# Mutating a minibinder against a Flavobacteriaceae DinB-like protein

Target, a DinB-like domain-containing protein: MSLSSKQLASRLSQVILNGTWIANTNYKDQLTNLDYKIAIYKYNNLNSIAELTFHISYYIEGILAYFNTGKLTIKDKHSFNLPKINNQDEWENLLTNFWKQTERLLSKIEELSESDFTKPFFNIAYGDYLRNINGLIEHAYYHLGQIVLIKKLISK

Starting 80-residue minibinder: GSESFEEFLELAEEFDDDDELRQLIILLFVMLAFLERNRRQGEGDSLFAVDIEQNIKDSRQLIKEVKEFLRRERRERRRR

Co-folded model of the target and the binder:
């Protein structure tokens, strides 16, 4: 059992699914029961809540796929290519997939050994596993900030 | 800068009794800390390195609008 792998998985779970660690909220808290019309609205031409949600989900899926296949095929230029959302069911399906893929990634992170964390993630230029998992957590909090702030500005 | 941080501390103390406004202030701080760290490091060595310039613009605009909202809330509170 690695304390590092449990701590990293716990921090990712807290930001996405169930935590109160930073700002007493998380993605699931903010997005559950959100009206899809609010989610897709582009406040002042900013990325919508749905685009930001897809953005993080895209990276989670890409990293999970890398853990499963050894291939990293995602590209940042595609990370905001949100498929059109036409109704509440399509928005909620995106969310259900996001929660599911996050849980799968948490399981993979928990399987990592201490020696795995210092291995190159994909290649040398990307740094090691620890750096990229921490990077995901930090990026998730950054975009959570955008989501919560946009939600507040829309509802005021 | 340091003046922006001081303003967030003042707002945090002013709204310590309002959980929603505290949450907004904390998340503004998290976003600012992230932006400052990435500005200094030149993040060419992580998966997320290329997602910087437009995100910085969007986040700075958003931070500006929420700061103005919070300042308006503070003025309204002080009038009461």
């Amino acid at each position: 059992m690695s304390l590092s792998s449990k701590q990293l998985a716990s921090r990712l779970s807290q930001v996405i699914l169930n935590g109160t660690w930073i700002a007493n909220t998380n993605y699931k808290d903010q997005l559950t029961n959100l009206d899809y019309k609010i989610a897709i609205y582009k406040y002042n031409n900013l990325n919508s809540i749905a685009e930001l949600t897809f953005h993080i989900s895209y990276y989670i899926e890409g990293i999970l796929a890398y853990f499963n296949t050894g291939k990293l095929t995602i590209k940042d230029k595609h990370s905001f290519n949100l498929p059109k959302i036409n109704n509440q069911d399509e928005w909620e399906n995106l969310l259900t997939n996001f929660w599911k893929q996050t849980e799968r990634l948490l399981s993979k992170i928990e399987e990592l050994s201490e020696s795995d964390f210092t291995k190159p993630f994909f290649n040398i230029a990307y740094g090691d596993y620890l750096r990229n998992i921490n990077g995901l957590i930090e990026h998730a909090y950054y975009h959570l900030g955008q989501i919560v702030l946009i939600k507040k500005l829309i509802s005021k | 800068g340091s003046e922006s941080f001081e303003e967030f501390l003042e707002l945090a103390e002013e709204f310590d009794d309002d959980d929603e406004l505290r949450q907004l202030i904390i998340l503004l701080f998290v976003m600012l800390a992230f932006l400052e760290r990435n500005r200094r490091q030149g993040e060419g060595d992580s998966l997320f390195a290329v997602d910087i310039e437009q995100n910085i613009k969007d986040s700075r605009q958003l931070i500006k609008e929420v700061k103005e909202f919070l300042r308006r809330e503070r003025r309204e509170r002080r009038r009461r």

The site centred on the target helix running through Tyr142, Gln146 and Leu149. The binder laid its second and third helices against it, while the loop between them reached toward target Tyr59, Tyr126 and Arg131.

Every structure here, like every gain, loss or lack of change, was computed rather than measured. Each mutant was compared with the template, the best design up to that point. Mutations are always in the binder.

1. Glutamate in place of Asp51 gave a predicted gain. In the binder's loop, aspartate had sat against the like charge of target Asp76. Glutamate still touched that residue but also hydrogen-bonded to target His55 and His139, probably helped by its extra methylene. This mutant became the template.

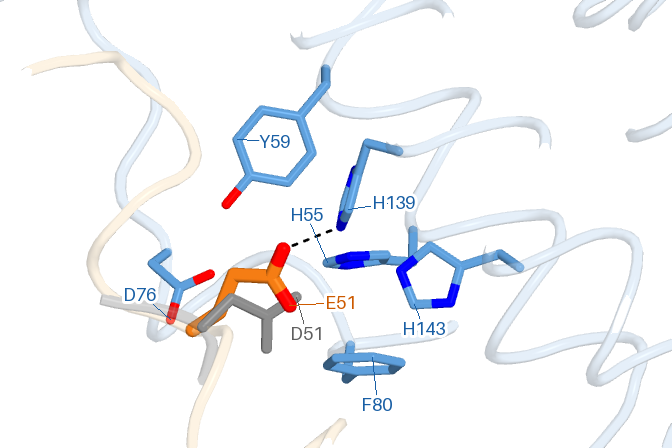
Glutamate (orange) in place of Asp51 (gray), with target His55, Asp76 and His139 among the residues in blue. Each close-up shows one of several predicted models, with close polar atoms joined by dashes; the text goes by what most predictions agree on, which may be fewer bonds.

2. Proline in place of Gly44, with asparagine in place of Ser46, was far inferior by the score. Proline added a backbone hydrogen bond to target Arg131, but asparagine only grazed that arginine, on which serine had rested. Either the lost packing or a stiffer loop could have been responsible.

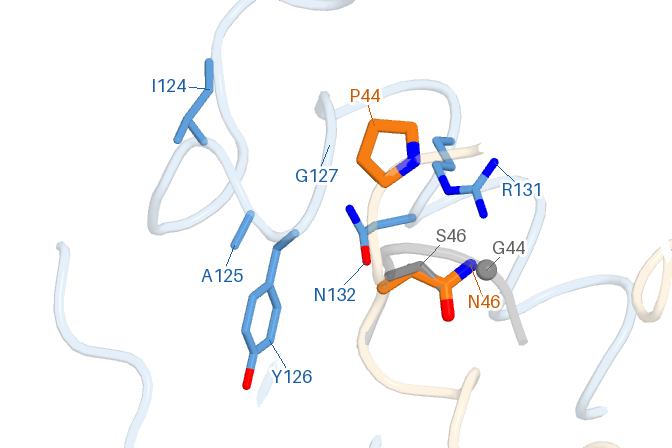
Proline in place of Gly44 and asparagine in place of Ser46, near target Tyr126, Arg131 and Asn132.

3. Isoleucine in place of Leu47 was predicted to be damaging. Both loop residues packed against target Tyr59, Ile63 and Tyr126, but isoleucine exchanged target Ile74 for Phe121 and Asn132. Some helix 2 contacts also disappeared, so the earlier branching may have shifted the binder's seating.

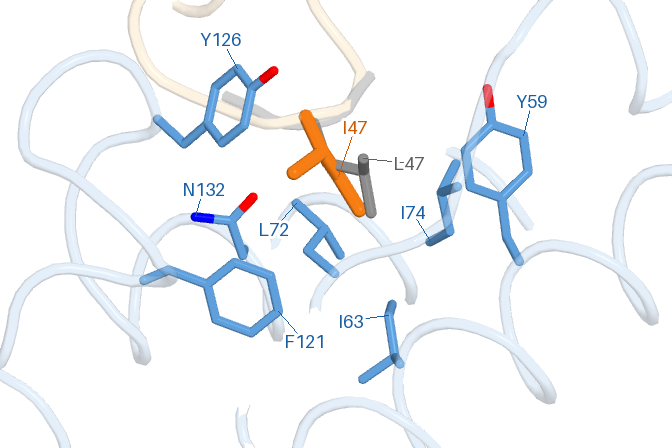
Isoleucine in place of Leu47, among target Tyr59, Ile63, Ile74, Phe121 and Tyr126.

4. Glycine in place of Gln23, together with isoleucine in place of Leu47, brought a predicted loss. Isoleucine sat as it had in mutant 3. In helix 2, glycine gave up glutamine's hydrogen bond to the backbone of target Ala23 and its packing on Thr25. Since isoleucine alone also lost, glycine's share was unclear.

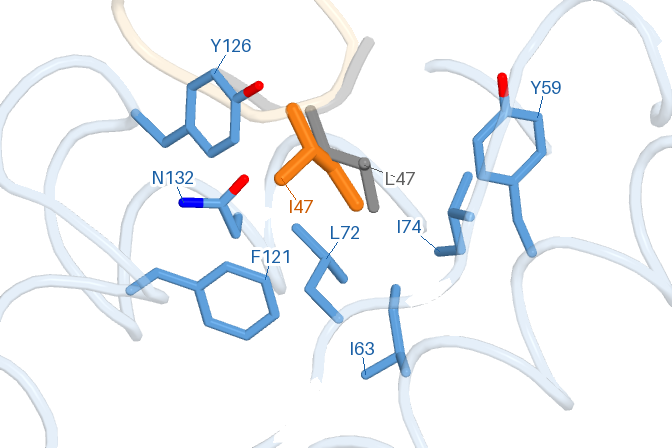
Isoleucine in place of Leu47 in the double mutant, with target Tyr59, Ile63, Phe121 and Tyr126.

5. With glutamine in place of Asn55, the design was less likely to bind, by the model. This helix 3 residue kept its backbone hydrogen bond to target Tyr142, but moved from His143 to His139, gaining a hydrogen bond there. Helix 2 lost its hold on target Ala23, suggesting that the longer amide fitted only at a cost elsewhere.

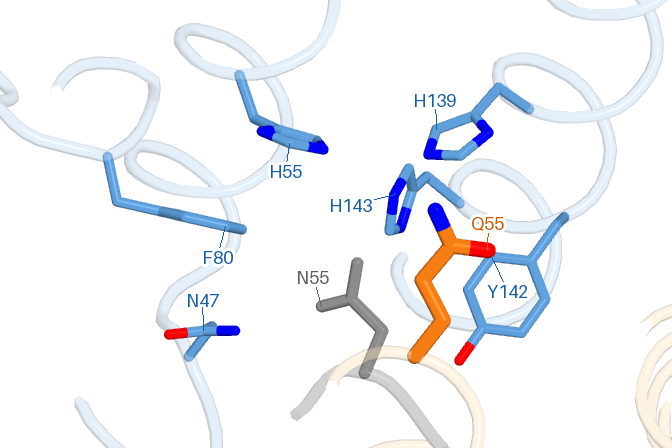
Glutamine in place of Asn55, beside target His139, Tyr142 and His143.

6. Glutamine in place of Asp45 caused a large predicted loss. Aspartate had tied the loop down through a salt bridge to target Arg131 and a backbone-to-backbone hydrogen bond with Gly127. Neutral glutamine kept neither, so the charge probably helped position the backbone too.

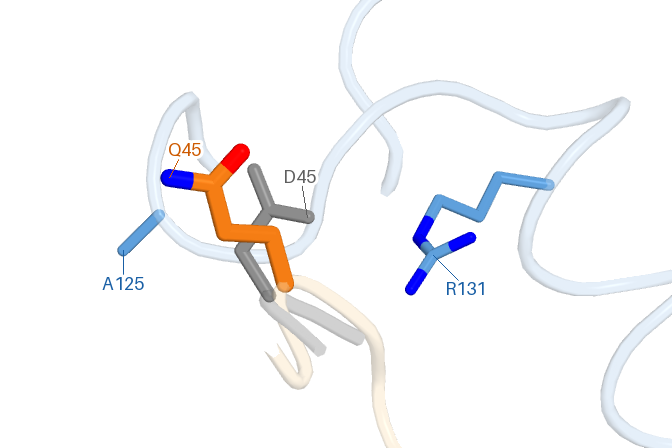
Glutamine in place of Asp45, near target Ala125 and Arg131.

7. Arginine in place of Phe34 was inferior by the score. The ring had packed from helix 2 against target Glu138 and Tyr142. Arginine might have paired with that glutamate, yet it made no lasting contact. The spot seemed to favor a broad, flat surface over an opposite charge.

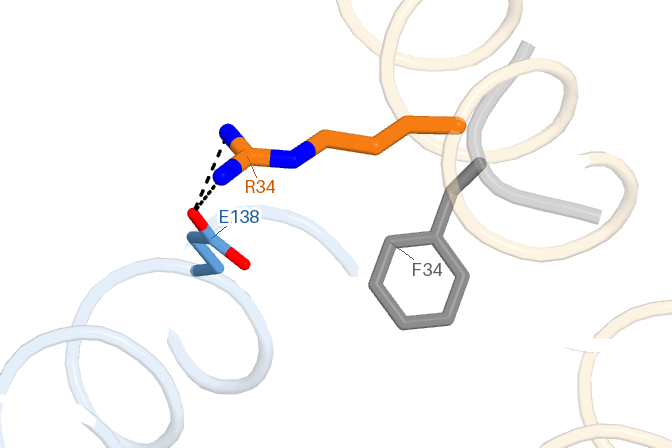
Arginine in place of Phe34 near target Glu138, with the old binder overlaid on the new pose.

8. Lysine in place of Leu62 was predicted to be severely damaging. From helix 3, leucine had nestled among target Leu46, Gln146, Leu149 and Ile150. The mutant could not be placed with any certainty, plausibly because burying a charge in so nonpolar a patch is costly.

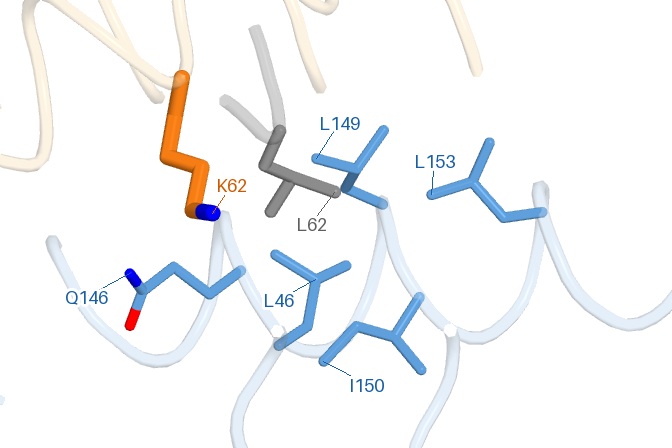
Lysine in place of Leu62, with target Leu46, Gln146, Leu149 and Ile150.

9. Isoleucine in place of Leu47, combined with methionine in place of Val66, was superior by the score. Isoleucine again traded target Ile74 for Phe121. In helix 3, methionine kept valine's contacts with target Leu149 and Leu153 and also reached Lys152. Because isoleucine alone had lost on the same template, methionine was the likely source of the gain, although it was never tried alone. Both mutations were carried into the new template.

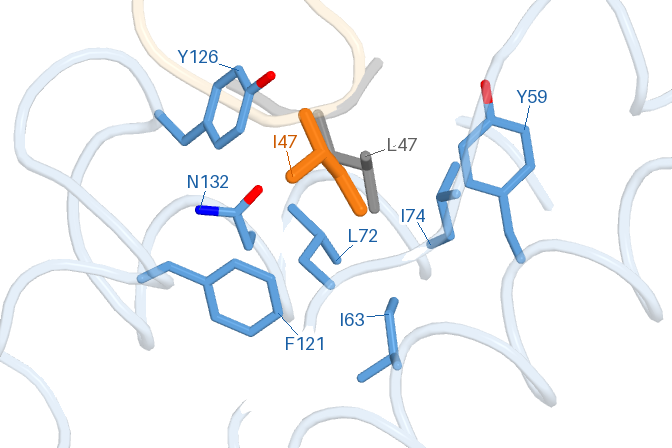
Isoleucine in place of Leu47 in this double mutant, among target Tyr59, Ile63, Phe121 and Tyr126.

10. Valine in place of Phe34 made the design much less likely to bind, by the model. Phenylalanine had spanned target His139 and Tyr142, whereas valine reached only the tyrosine. Taken with the arginine mutant, this suggested that the ring's size and shape mattered, beyond simply being nonpolar.

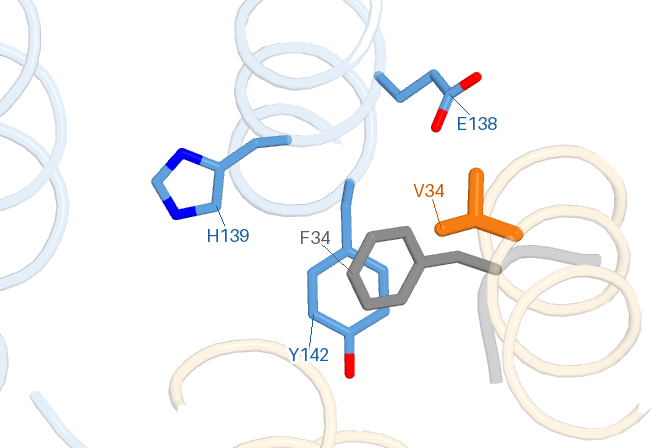
Valine in place of Phe34, facing target Glu138, His139 and Tyr142.

11. Alanine in place of Asn55 led to a large predicted loss. In this template, asparagine hydrogen-bonded to target Tyr142 and Gln146. Alanine touched the tyrosine and bonded to it through the backbone, but had no amide to offer Gln146, a likely reason for the drop.

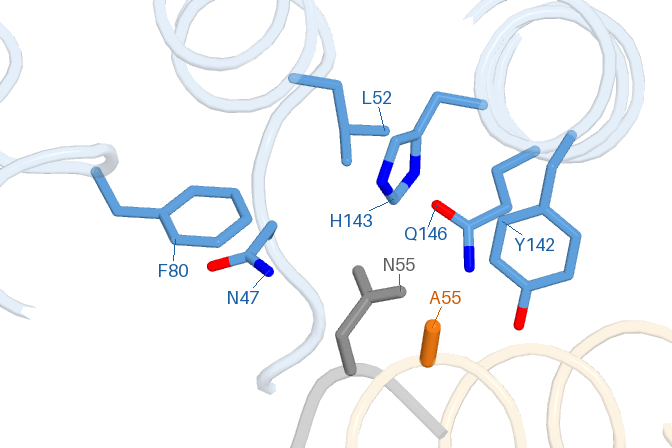
Alanine in place of Asn55, near target Tyr142, His143 and Gln146.

12. Leucine in place of Phe69 was far inferior by the score. Late in helix 3, phenylalanine had lain against target Lys152. Leucine kept that contact and added Lys156, so the local contacts did not explain the result. Farther away, binder Asp45 lost its backbone bond to target Gly127.

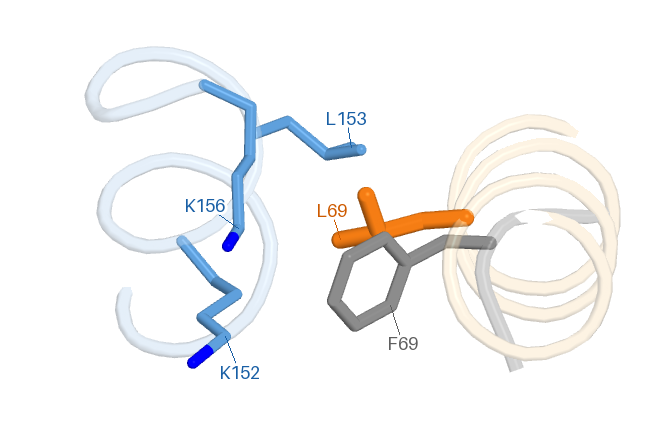
Leucine in place of Phe69, beside target Lys152, Leu153 and Lys156.

13. Tyrosine in place of Ile52 produced a predicted loss. Isoleucine had packed from the loop onto target Asp76 and Phe80, while tyrosine found no stable partner. Binder Asn55 also lost its bond to target Gln146, so the bulkier ring may have disturbed its neighbors.

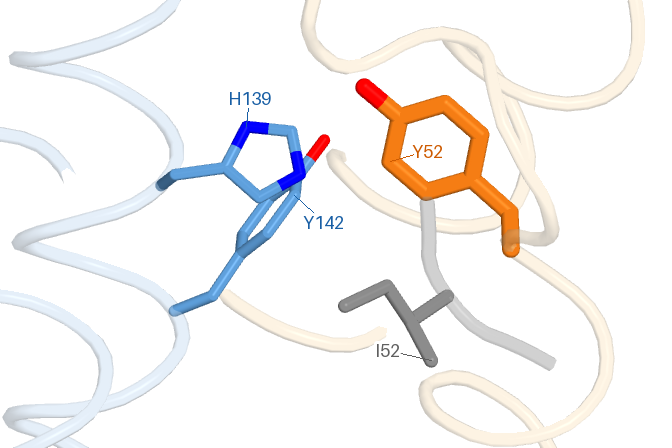
Tyrosine in place of Ile52 near target His139 and Tyr142, with the old binder overlaid on the new pose.

14. Alanine in place of Glu51 was predicted to be strongly damaging. In this template, glutamate only brushed target His139, Tyr142 and His143, and alanine's contacts were similarly faint, leaving the size of the loss unexplained. Alanine carries no charge, so avoiding repulsion from target Asp76 was evidently not all this position required.

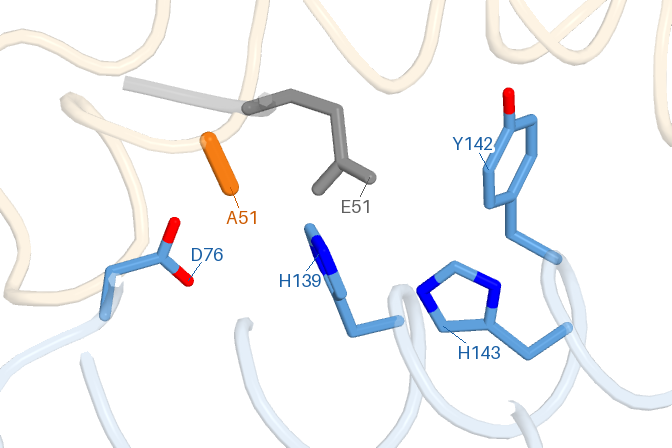
Alanine in place of Glu51, with target Asp76, His139, Tyr142 and His143.

15. Phenylalanine in place of Ser46, with isoleucine in place of Asn55, gave a large predicted loss. The ring left serine's partner, target Arg131, for the nonpolar patch of Tyr59, Leu72, Ile74, Phe121 and Tyr126. Isoleucine lacked asparagine's bond to target Gln146, and binder Phe34 came away from target Tyr142. The two mutations' effects could not be separated.

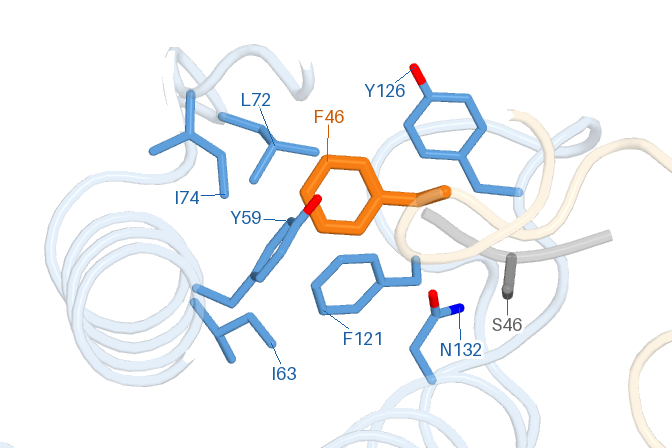
Phenylalanine in place of Ser46, among target Tyr59, Leu72, Ile74, Phe121 and Tyr126.

16. With tyrosine in place of Leu35, the design was far less likely to bind, by the model. Both side chains packed from helix 2 onto target Tyr142. Contacts shifted around binder Gln23 and Leu24, hinting that the larger ring displaced the helix, but they gave no clear explanation.

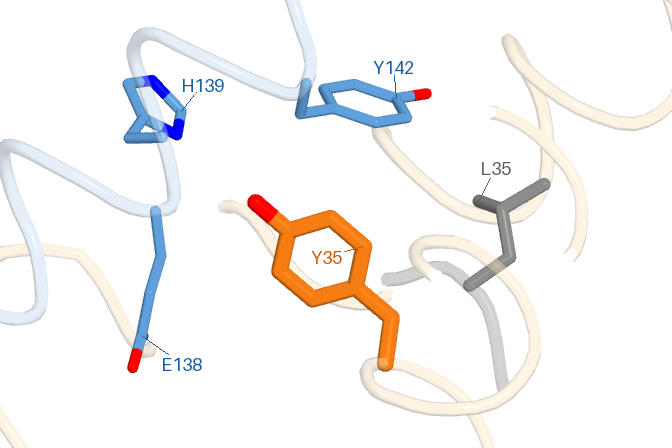
Tyrosine in place of Leu35, near target Glu138, His139 and Tyr142.

17. Valine in place of Asn55 was far inferior by the score. Like alanine and isoleucine, it kept contact with target Tyr142 but made no hydrogen bond to Gln146. Since glutamine had also lost, the position appeared to need both an amide and asparagine's short reach.

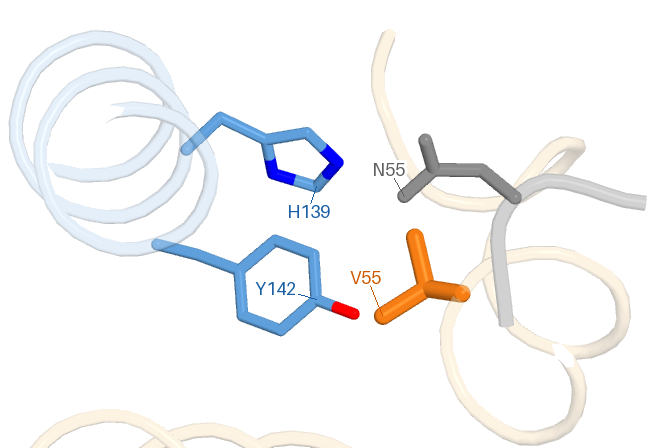
Valine in place of Asn55 near target His139 and Tyr142, with the old binder overlaid on the new pose.

18. Methionine in place of Leu28 was predicted to be advantageous. Both residues packed from helix 2 onto target Leu149. The more flexible methionine may have fitted better, though no new contact accounted for the gain. This mutation was kept.

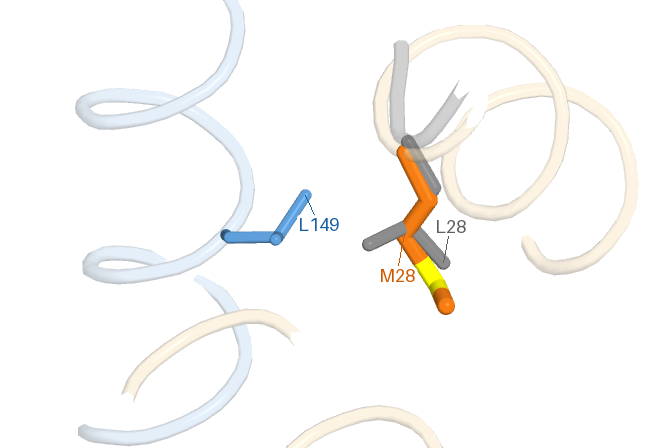
Methionine in place of Leu28, against target Leu149.

Mutant 18 was the best design overall and far superior to the start by the score. It carried Met28, Ile47, Glu51 and Met66, and its interface was predicted with confidence.

Final sequence: GSESFEEFLELAEEFDDDDELRQLIILMFVMLAFLERNRRQGEGDSIFAVEIEQNIKDSRQLIKEMKEFLRRERRERRRR

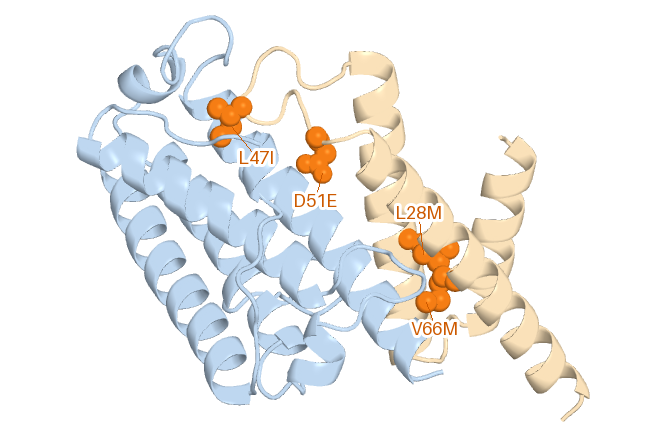
The final complex, with the target in pale blue, the binder in pale orange and the side chains that differ from the start as orange spheres.

For this target, the predictions favor nonpolar cover over the stretch from Tyr142 to Leu153. On the binder, that meant leucine at 35 and 62, methionine at 28 and probably 66, and phenylalanine at 34 and 69. Met31 and Phe48 also packed broadly, but were never mutated.

The favored polar residues were specific: binder Asp45 paired with target Arg131, binder Asn55 bonded to target Tyr142 and Gln146, and glutamate outdid both aspartate and alanine at binder position 51. In the loop, aliphatic residues at 47 and 52 met target Tyr126 and Phe80 respectively, although isoleucine at 47 showed no advantage of its own.

The predictions argue against placing a charge at binder position 62, removing the one at 45, replacing the rings at 34 and 69, putting tyrosine at 35 or 52, or making Asn55 longer or nonpolar.